An exposed tyrosine, set among phenylalanines and bordered by acidic side chains, marked the helical site addressed by this nanobody. The target was an ECF-subfamily sigma-24 subunit of RNA polymerase from Bacillaceae. All structures and changes in binding were computed predictions, with nothing measured at the bench.

Target sequence: MPMEEFDELYFKYSDRIYSYILLMVGDKQIAEDLTQETFVKMFRNREQFQEQSQFSTWLISIARNCTIDYLRKQKPLFLWPFDRLTSITAKDTVEMKVEKNEAVGELYRQISMLKQKYKEVIILRKIQELSIKETADILGWSEGKVKMVTHRAMEKLRLHMKEEVDVHETIR

Starting nanobody: QVQLVESGGGLVRTGGSLRLSCAASGSDLGEYIAKWYRQAPGLQREWIATIVTKDLILYASSVEGRFTGSRENEETVYLYLNNLEPEDTAVYYCEVKIKGQSGSYWGQGTQVTVSS

Co-folded model of the target and the binder:
Amino acid sequence: MPMEEFDELYFKYSDRIYSYILLMVGDKQIAEDLTQETFVKMFRNREQFQEQSQFSTWLISIARNCTIDYLRKQKPLFLWPFDRLTSITAKDTVEMKVEKNEAVGELYRQISMLKQKYKEVIILRKIQELSIKETADILGWSEGKVKMVTHRAMEKLRLHMKEEVDVHETIR
Amino acid sequence: QVQLVESGGGLVRTGGSLRLSCAASGSDLGEYIAKWYRQAPGLQREWIATIVTKDLILYASSVEGRFTGSRENEETVYLYLNNLEPEDTAVYYCEVKIKGQSGSYWGQGTQVTVSS
């Protein structure tokens, strides 16, 4: 991978990687740090990309590995749903391009409250719009498991959203 | 148009230090990535560092640990050259690539000479 391609890949994917990580960890500064680590690892491992999968899938895999390693070093309570996204103010969401209005902010808060496996599959399948196959590859699951867990996660999300905000079509 | 001016080069003894700067100015600066290169006489241009943000900086293995990039404001990037050796003698160049534009901007270079 030539050095000139790094600049283009960073410009193309950095916001997407940040958004993925932010939803996983719920902390702006941690998401910034892990995004930077992701691109450092992408650069250092650039010769290992086999081009048998989409680059975006490979990069999200690196981001996931960085994020899971970070979460594993934290106390178990960090992985539980709680109000970490409530520390993300309207000002922060405007600057980050992740949350543009209160309905989107509430959706992200509800996603953050899901158990880890449900949260991950929703983020990959519905927010990042990865295919079932791509999601299965990243998570190390069968495609059948991806379908089943996605369905269950969507049911849990819809139940919680009935009490809080109007849920639009993007959450099916 | 973007204009780049490198500065901070000079003559220094082995083990010495220098700070290079690359000042970028123009009406369309926006989000950009800066890179440092060097070229010794008779050799090809060698990539040294890529400065993406204040906290995301990549280095060539030949200089990692000795050179430090920095980005303290939107208009200037730095390269701190420490523990200089005679083989670090070269003209050092700054390249800037602006998000959304094809191609790059290059400065004229600044000479670094390390005496034994």

Numbering runs sequentially along each chain and follows no antibody scheme. At the start, binder I33 lay against target D7, Y10 and F11, and binder K35 and K97 formed salt bridges to D7. In CDR2, L56 met target Y10 and Q36, while L58 covered target F6, V40 and F43. Each trial was made from, and compared with, the best design so far, called the parent sequence.

## Trial 1: T53->K and K97->H

Combining T53->K in CDR2 with K97->H in CDR3 made the modelled interaction stronger. Position 53 only grazed target Y10 and Q36 with either residue. H97 replaced the salt bridge to target D7 with hydrogen bonds to D7 and E8, and extended its packing to E8 and F11. Binder K35 lost its hydrogen bond to the target M3 backbone. The contacts suggest a role for histidine, but neither mutation was tested alone. Both were kept.

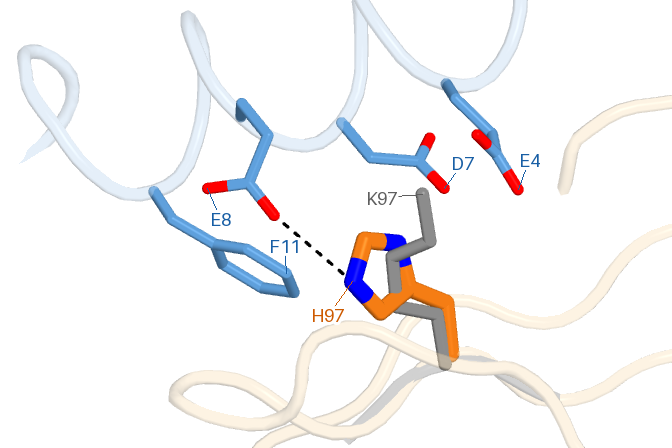
K97->H near target E4, D7, E8 and F11, with the old side chain gray, the new one orange and target residues blue. In every panel, a dashed line is a polar contact in that particular model; the text counts only contacts that most of the models share.

## Trial 2: L56->I

With L56->I, the modelled interaction got weaker. Isoleucine still reached target Q36 but lost Y10, perhaps because branching closer to the backbone fitted the ring less well. Leucine stayed.

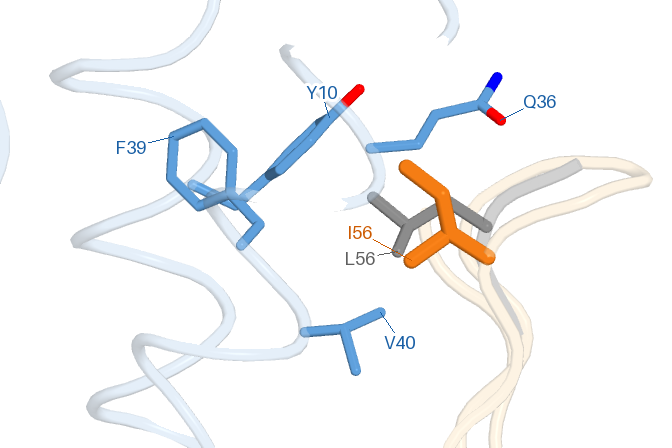
L56->I with target Y10, Q36, F39 and V40.

## Trial 3: L58->M

L58->M left the modelled interaction about the same and was not adopted. Methionine retained target F6 and F43 but missed V40, and binder V52 lost contact with F6. A flexible hydrophobic chain apparently served well enough.

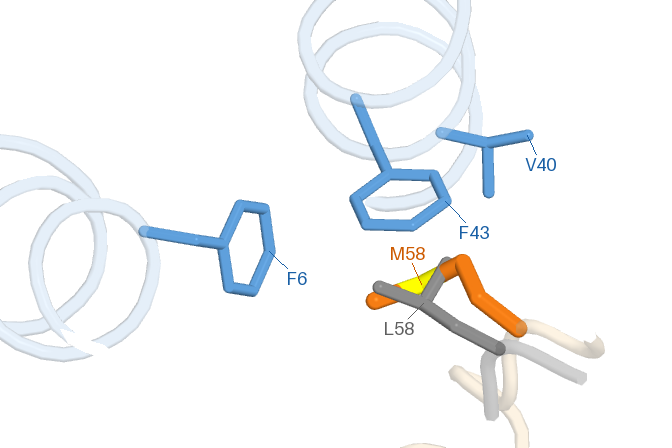
L58->M beside target F6, V40 and F43.

## Trial 4: K35->H

K35->H in CDR1 strengthened the modelled interaction. Lysine had touched target M3 and formed a salt bridge with D7. Histidine kept M3 and both packed against and hydrogen-bonded to D7, although binder H97 lost its hydrogen bond to target E8. A compact polar ring may suit this aspartate better than a long charged chain. H35 joined the parent sequence.

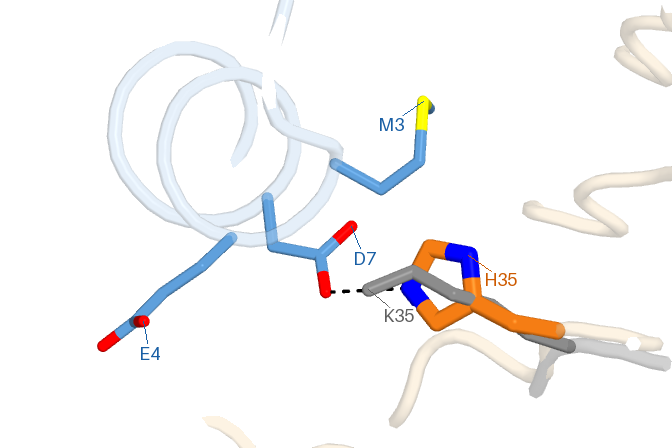
K35->H with target M3, E4 and D7.

## Trial 5: I33->E

After I33->E in CDR1, the modelled interaction became far weaker. The nanobody took a different pose, in which E33 merely brushed target V104 and the packing on D7, Y10 and F11 was gone. A carboxylate was probably unwelcome between aromatic rings and an aspartate. The mutation was discarded.

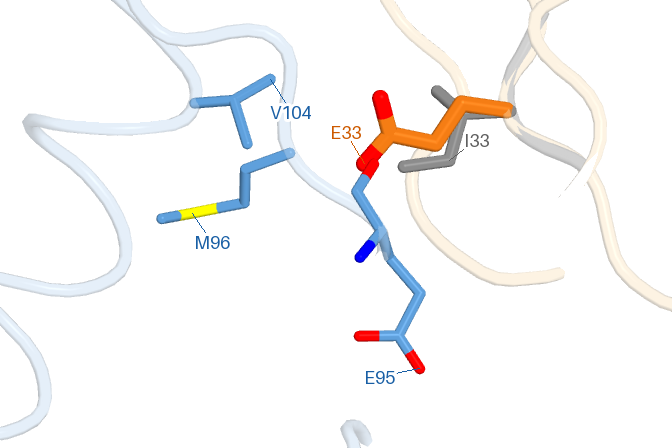
I33->E near target E95, M96 and V104, with the old binder laid onto the new pose.

## Trial 6: L58->N

L58->N weakened the modelled interaction and was dropped. Asparagine held target F43 but gave up F6 and V40, while binder T50 lost target M3. The small polar amide likely covered this hydrophobic patch poorly.

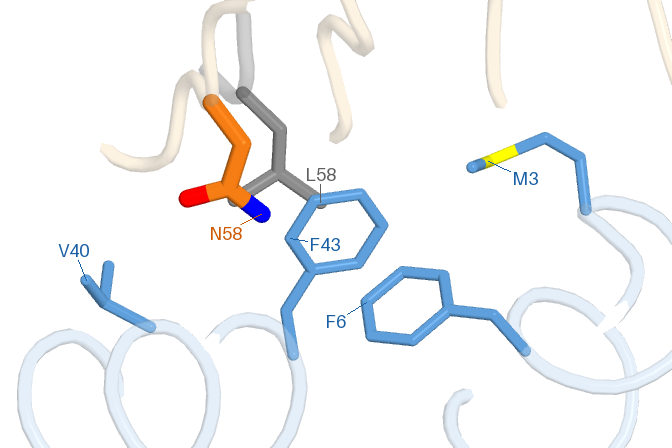
L58->N among target M3, F6, V40 and F43.

## Trial 7: L56->I

Repeated with H35 in place, L56->I made little difference to the modelled interaction. Isoleucine lost target Y10 and only skimmed Q36, and binder T50 left target M3. A new salt bridge from binder K99 to target D15 may have compensated. The parent sequence was unchanged.

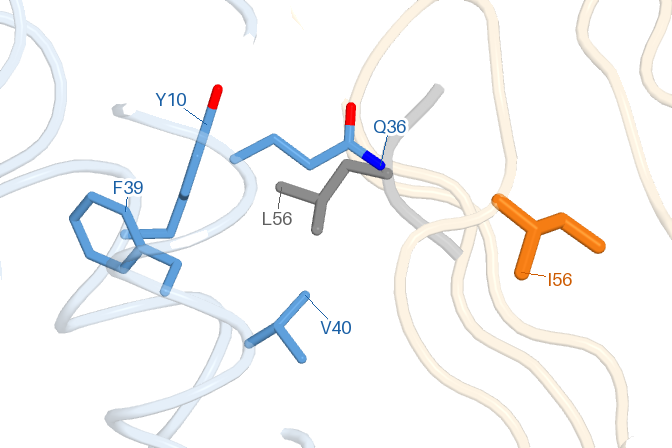
L56->I beside target Y10, Q36, F39 and V40.

## Trial 8: I33->V

Under I33->V, the modelled interaction held roughly steady. The shorter valine kept target D7 and F11 but lost Y10. Elsewhere, binder L56 gained target F39, and binder D55 made a backbone hydrogen bond with target Q36 while nearing the like-charged target D33. These gains and losses may have cancelled. I33 was retained.

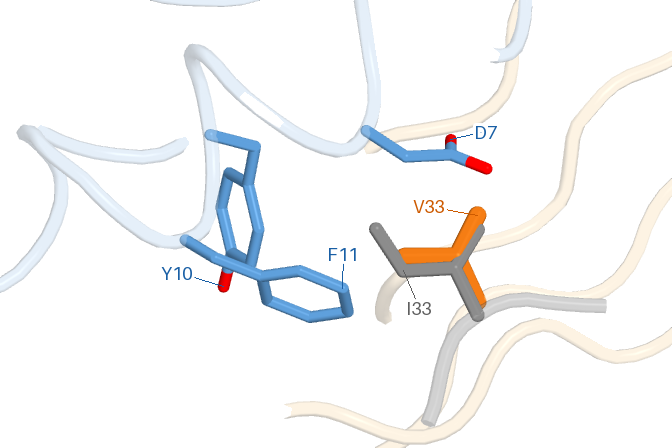
I33->V with target D7, Y10 and F11.

## Trial 9: L58->F

L58->F gave a weaker modelled interaction and was set aside. Phenylalanine touched target F6, V40 and F43 just as leucine had, but binder L56 lost target Y10 and Q36. The larger ring plausibly fitted at its neighbour's expense.

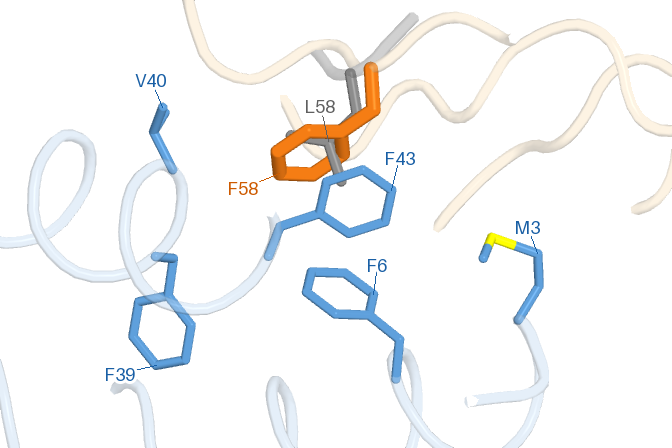
L58->F among target M3, F6, F39, V40 and F43.

## Trial 10: D55->E

D55->E in CDR2 had no clear effect on the modelled interaction. A glancing contact with target Q36 became a backbone hydrogen bond, but lengthening the side chain while keeping its negative charge seemed to offer little. It was not carried forward.

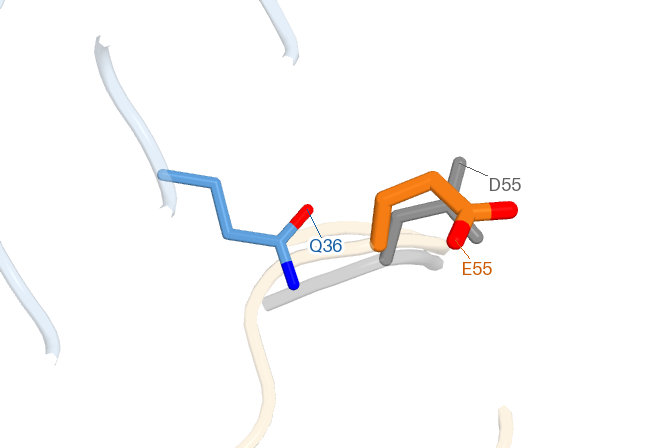
D55->E next to target Q36.

## Trial 11: I33->V and L56->I

When I33->V and L56->I were combined, the modelled interaction got weaker. V33 maintained contact with target D7, Y10 and F11, whereas I56 lost Y10 and Q36 and found no stable partner. Each mutation alone had been tolerated in this parent sequence, so small packing defects may have added up. Neither was kept.

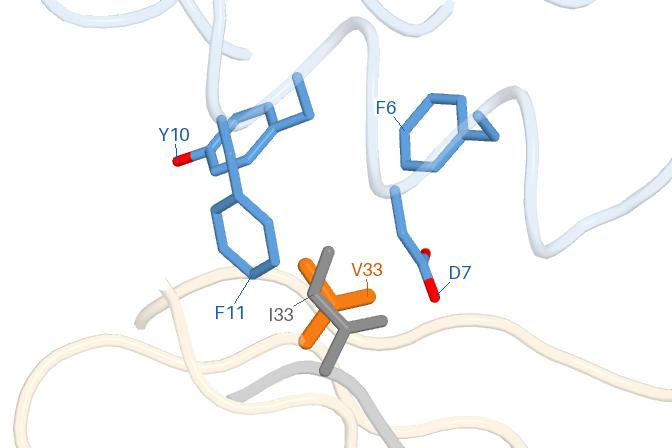
I33->V beside target F6, D7, Y10 and F11.

## Trial 12: D55->K

The charge reversal D55->K made the modelled interaction stronger. Where aspartate had hardly reached target Q36, lysine packed against D33 and Q36, with a salt bridge to D33 and a backbone hydrogen bond to Q36. Binder L56 also gained target F6, F39 and V40. Glutamate had made a similar hydrogen bond without benefit, so the complementary charge and added packing were the likelier causes. K55 entered the parent sequence.

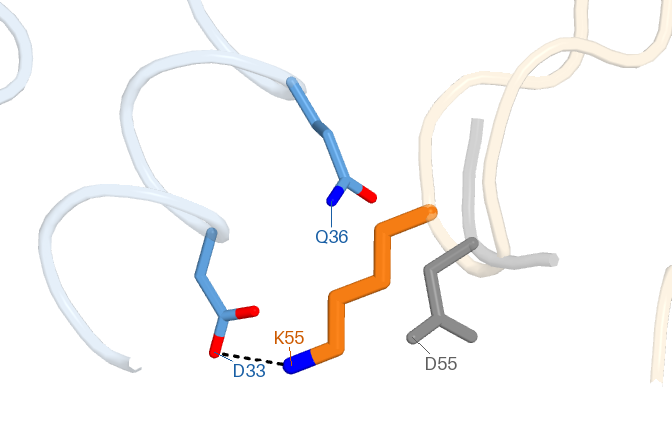
D55->K with target D33 and Q36.

## Trial 13: L56->I

Alongside K55, L56->I weakened the modelled interaction. Isoleucine preserved target Y10 and Q36 but surrendered F6, F39 and V40, and binder K53 lost its packing on Q36. Leucine's shape appeared to reach further into the hydrophobic patch, and it stayed.

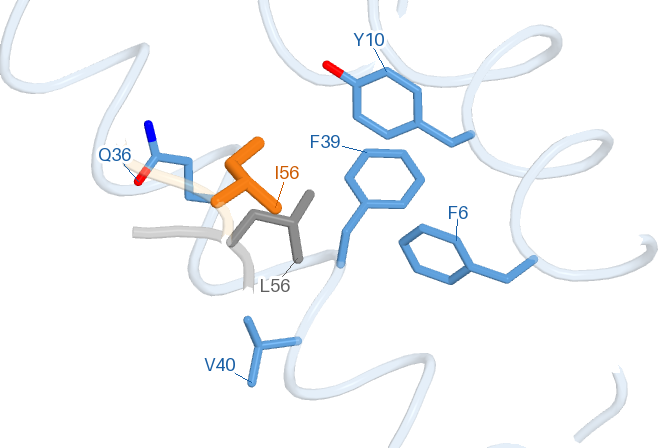
L56->I among target F6, Y10, Q36, F39 and V40.

## Trial 14: K55->R

With K55->R, the modelled interaction was essentially unchanged. Arginine reproduced lysine's packing, its salt bridge to target D33 and its backbone hydrogen bond to Q36, suggesting that either long cation would do. Lysine remained.

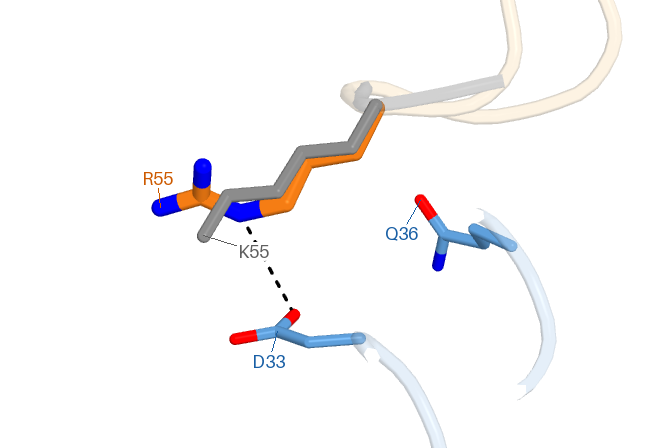
K55->R beside target D33 and Q36.

## Trial 15: H97->R

H97->R produced a modelled interaction of similar strength and was not adopted. Arginine still lay against target D7 but traded the D7 hydrogen bond and F11 contact for a salt bridge to E8. Binder E31 also lost target F11. The new charge pair may have offset those losses.

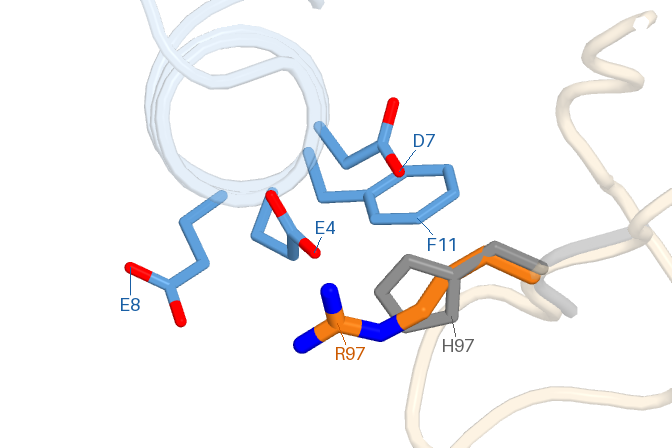
H97->R with target E4, D7, E8 and F11.

## Trial 16: L58->N and H97->R

Together, L58->N and H97->R made the modelled interaction much weaker. N58 again kept only target F43. R97 formed salt bridges to target E4 and E8 but lost F11 and the D7 hydrogen bond. Binder K55 lost its packing on target D33 and its hydrogen bond to Q36, and binder T50 shifted from target M3 to F6. The single mutations made N58 the likelier culprit, though it had been tested in an earlier parent sequence. Both were rejected.

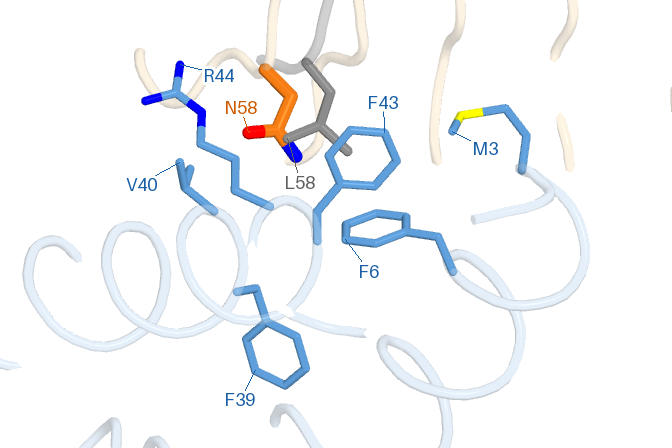
L58->N near target M3, F6, F39, V40, F43 and R44.

## Trial 17: E31->D

E31->D in CDR1 scarcely altered the modelled interaction. The shorter aspartate lost target F11 and made no lasting contact in its place, so that packing probably contributed little. E31 was retained.

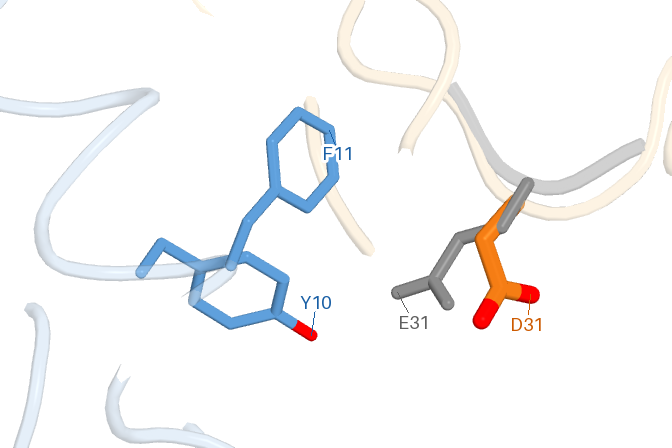
E31->D with target Y10 and F11.

## The resulting design

The best design came from trial 12 and carried K35->H, T53->K, D55->K and K97->H. Its modelled interaction was far stronger than the starting nanobody's, and its interface was predicted with confidence.

Final nanobody: QVQLVESGGGLVRTGGSLRLSCAASGSDLGEYIAHWYRQAPGLQREWIATIVKKKLILYASSVEGRFTGSRENEETVYLYLNNLEPEDTAVYYCEVHIKGQSGSYWGQGTQVTVSS

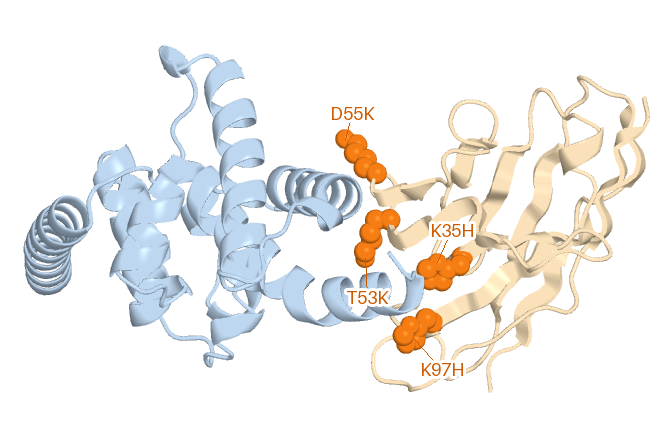
The final complex, with the target pale blue, the binder pale orange and side chains that differ from the start as orange spheres.

## What the predictions favored

The predictions favored a closely fitted hydrophobic centre: binder I33 against target Y10 and F11, with L56 and L58 spread over target F6, Y10, F39, V40 and F43. Valine at 33 and methionine at 58 were each tolerated alone.

Around that centre, they favored histidine at binder 35, hydrogen-bonded to target D7, and lysine or arginine at 55, facing target D33. Histidine and arginine did comparably at binder 97. Binder W47 on target M3 and F43, and salt bridges from binder E64 and K99 to target R44 and D15 respectively, were also present but never varied.

The changes to avoid were an acid at binder 33, a small polar residue or bulky aromatic ring at 58, and isoleucine at 56, which was neutral at best. An acid at 55 forfeited the predicted gain from pairing with target D33.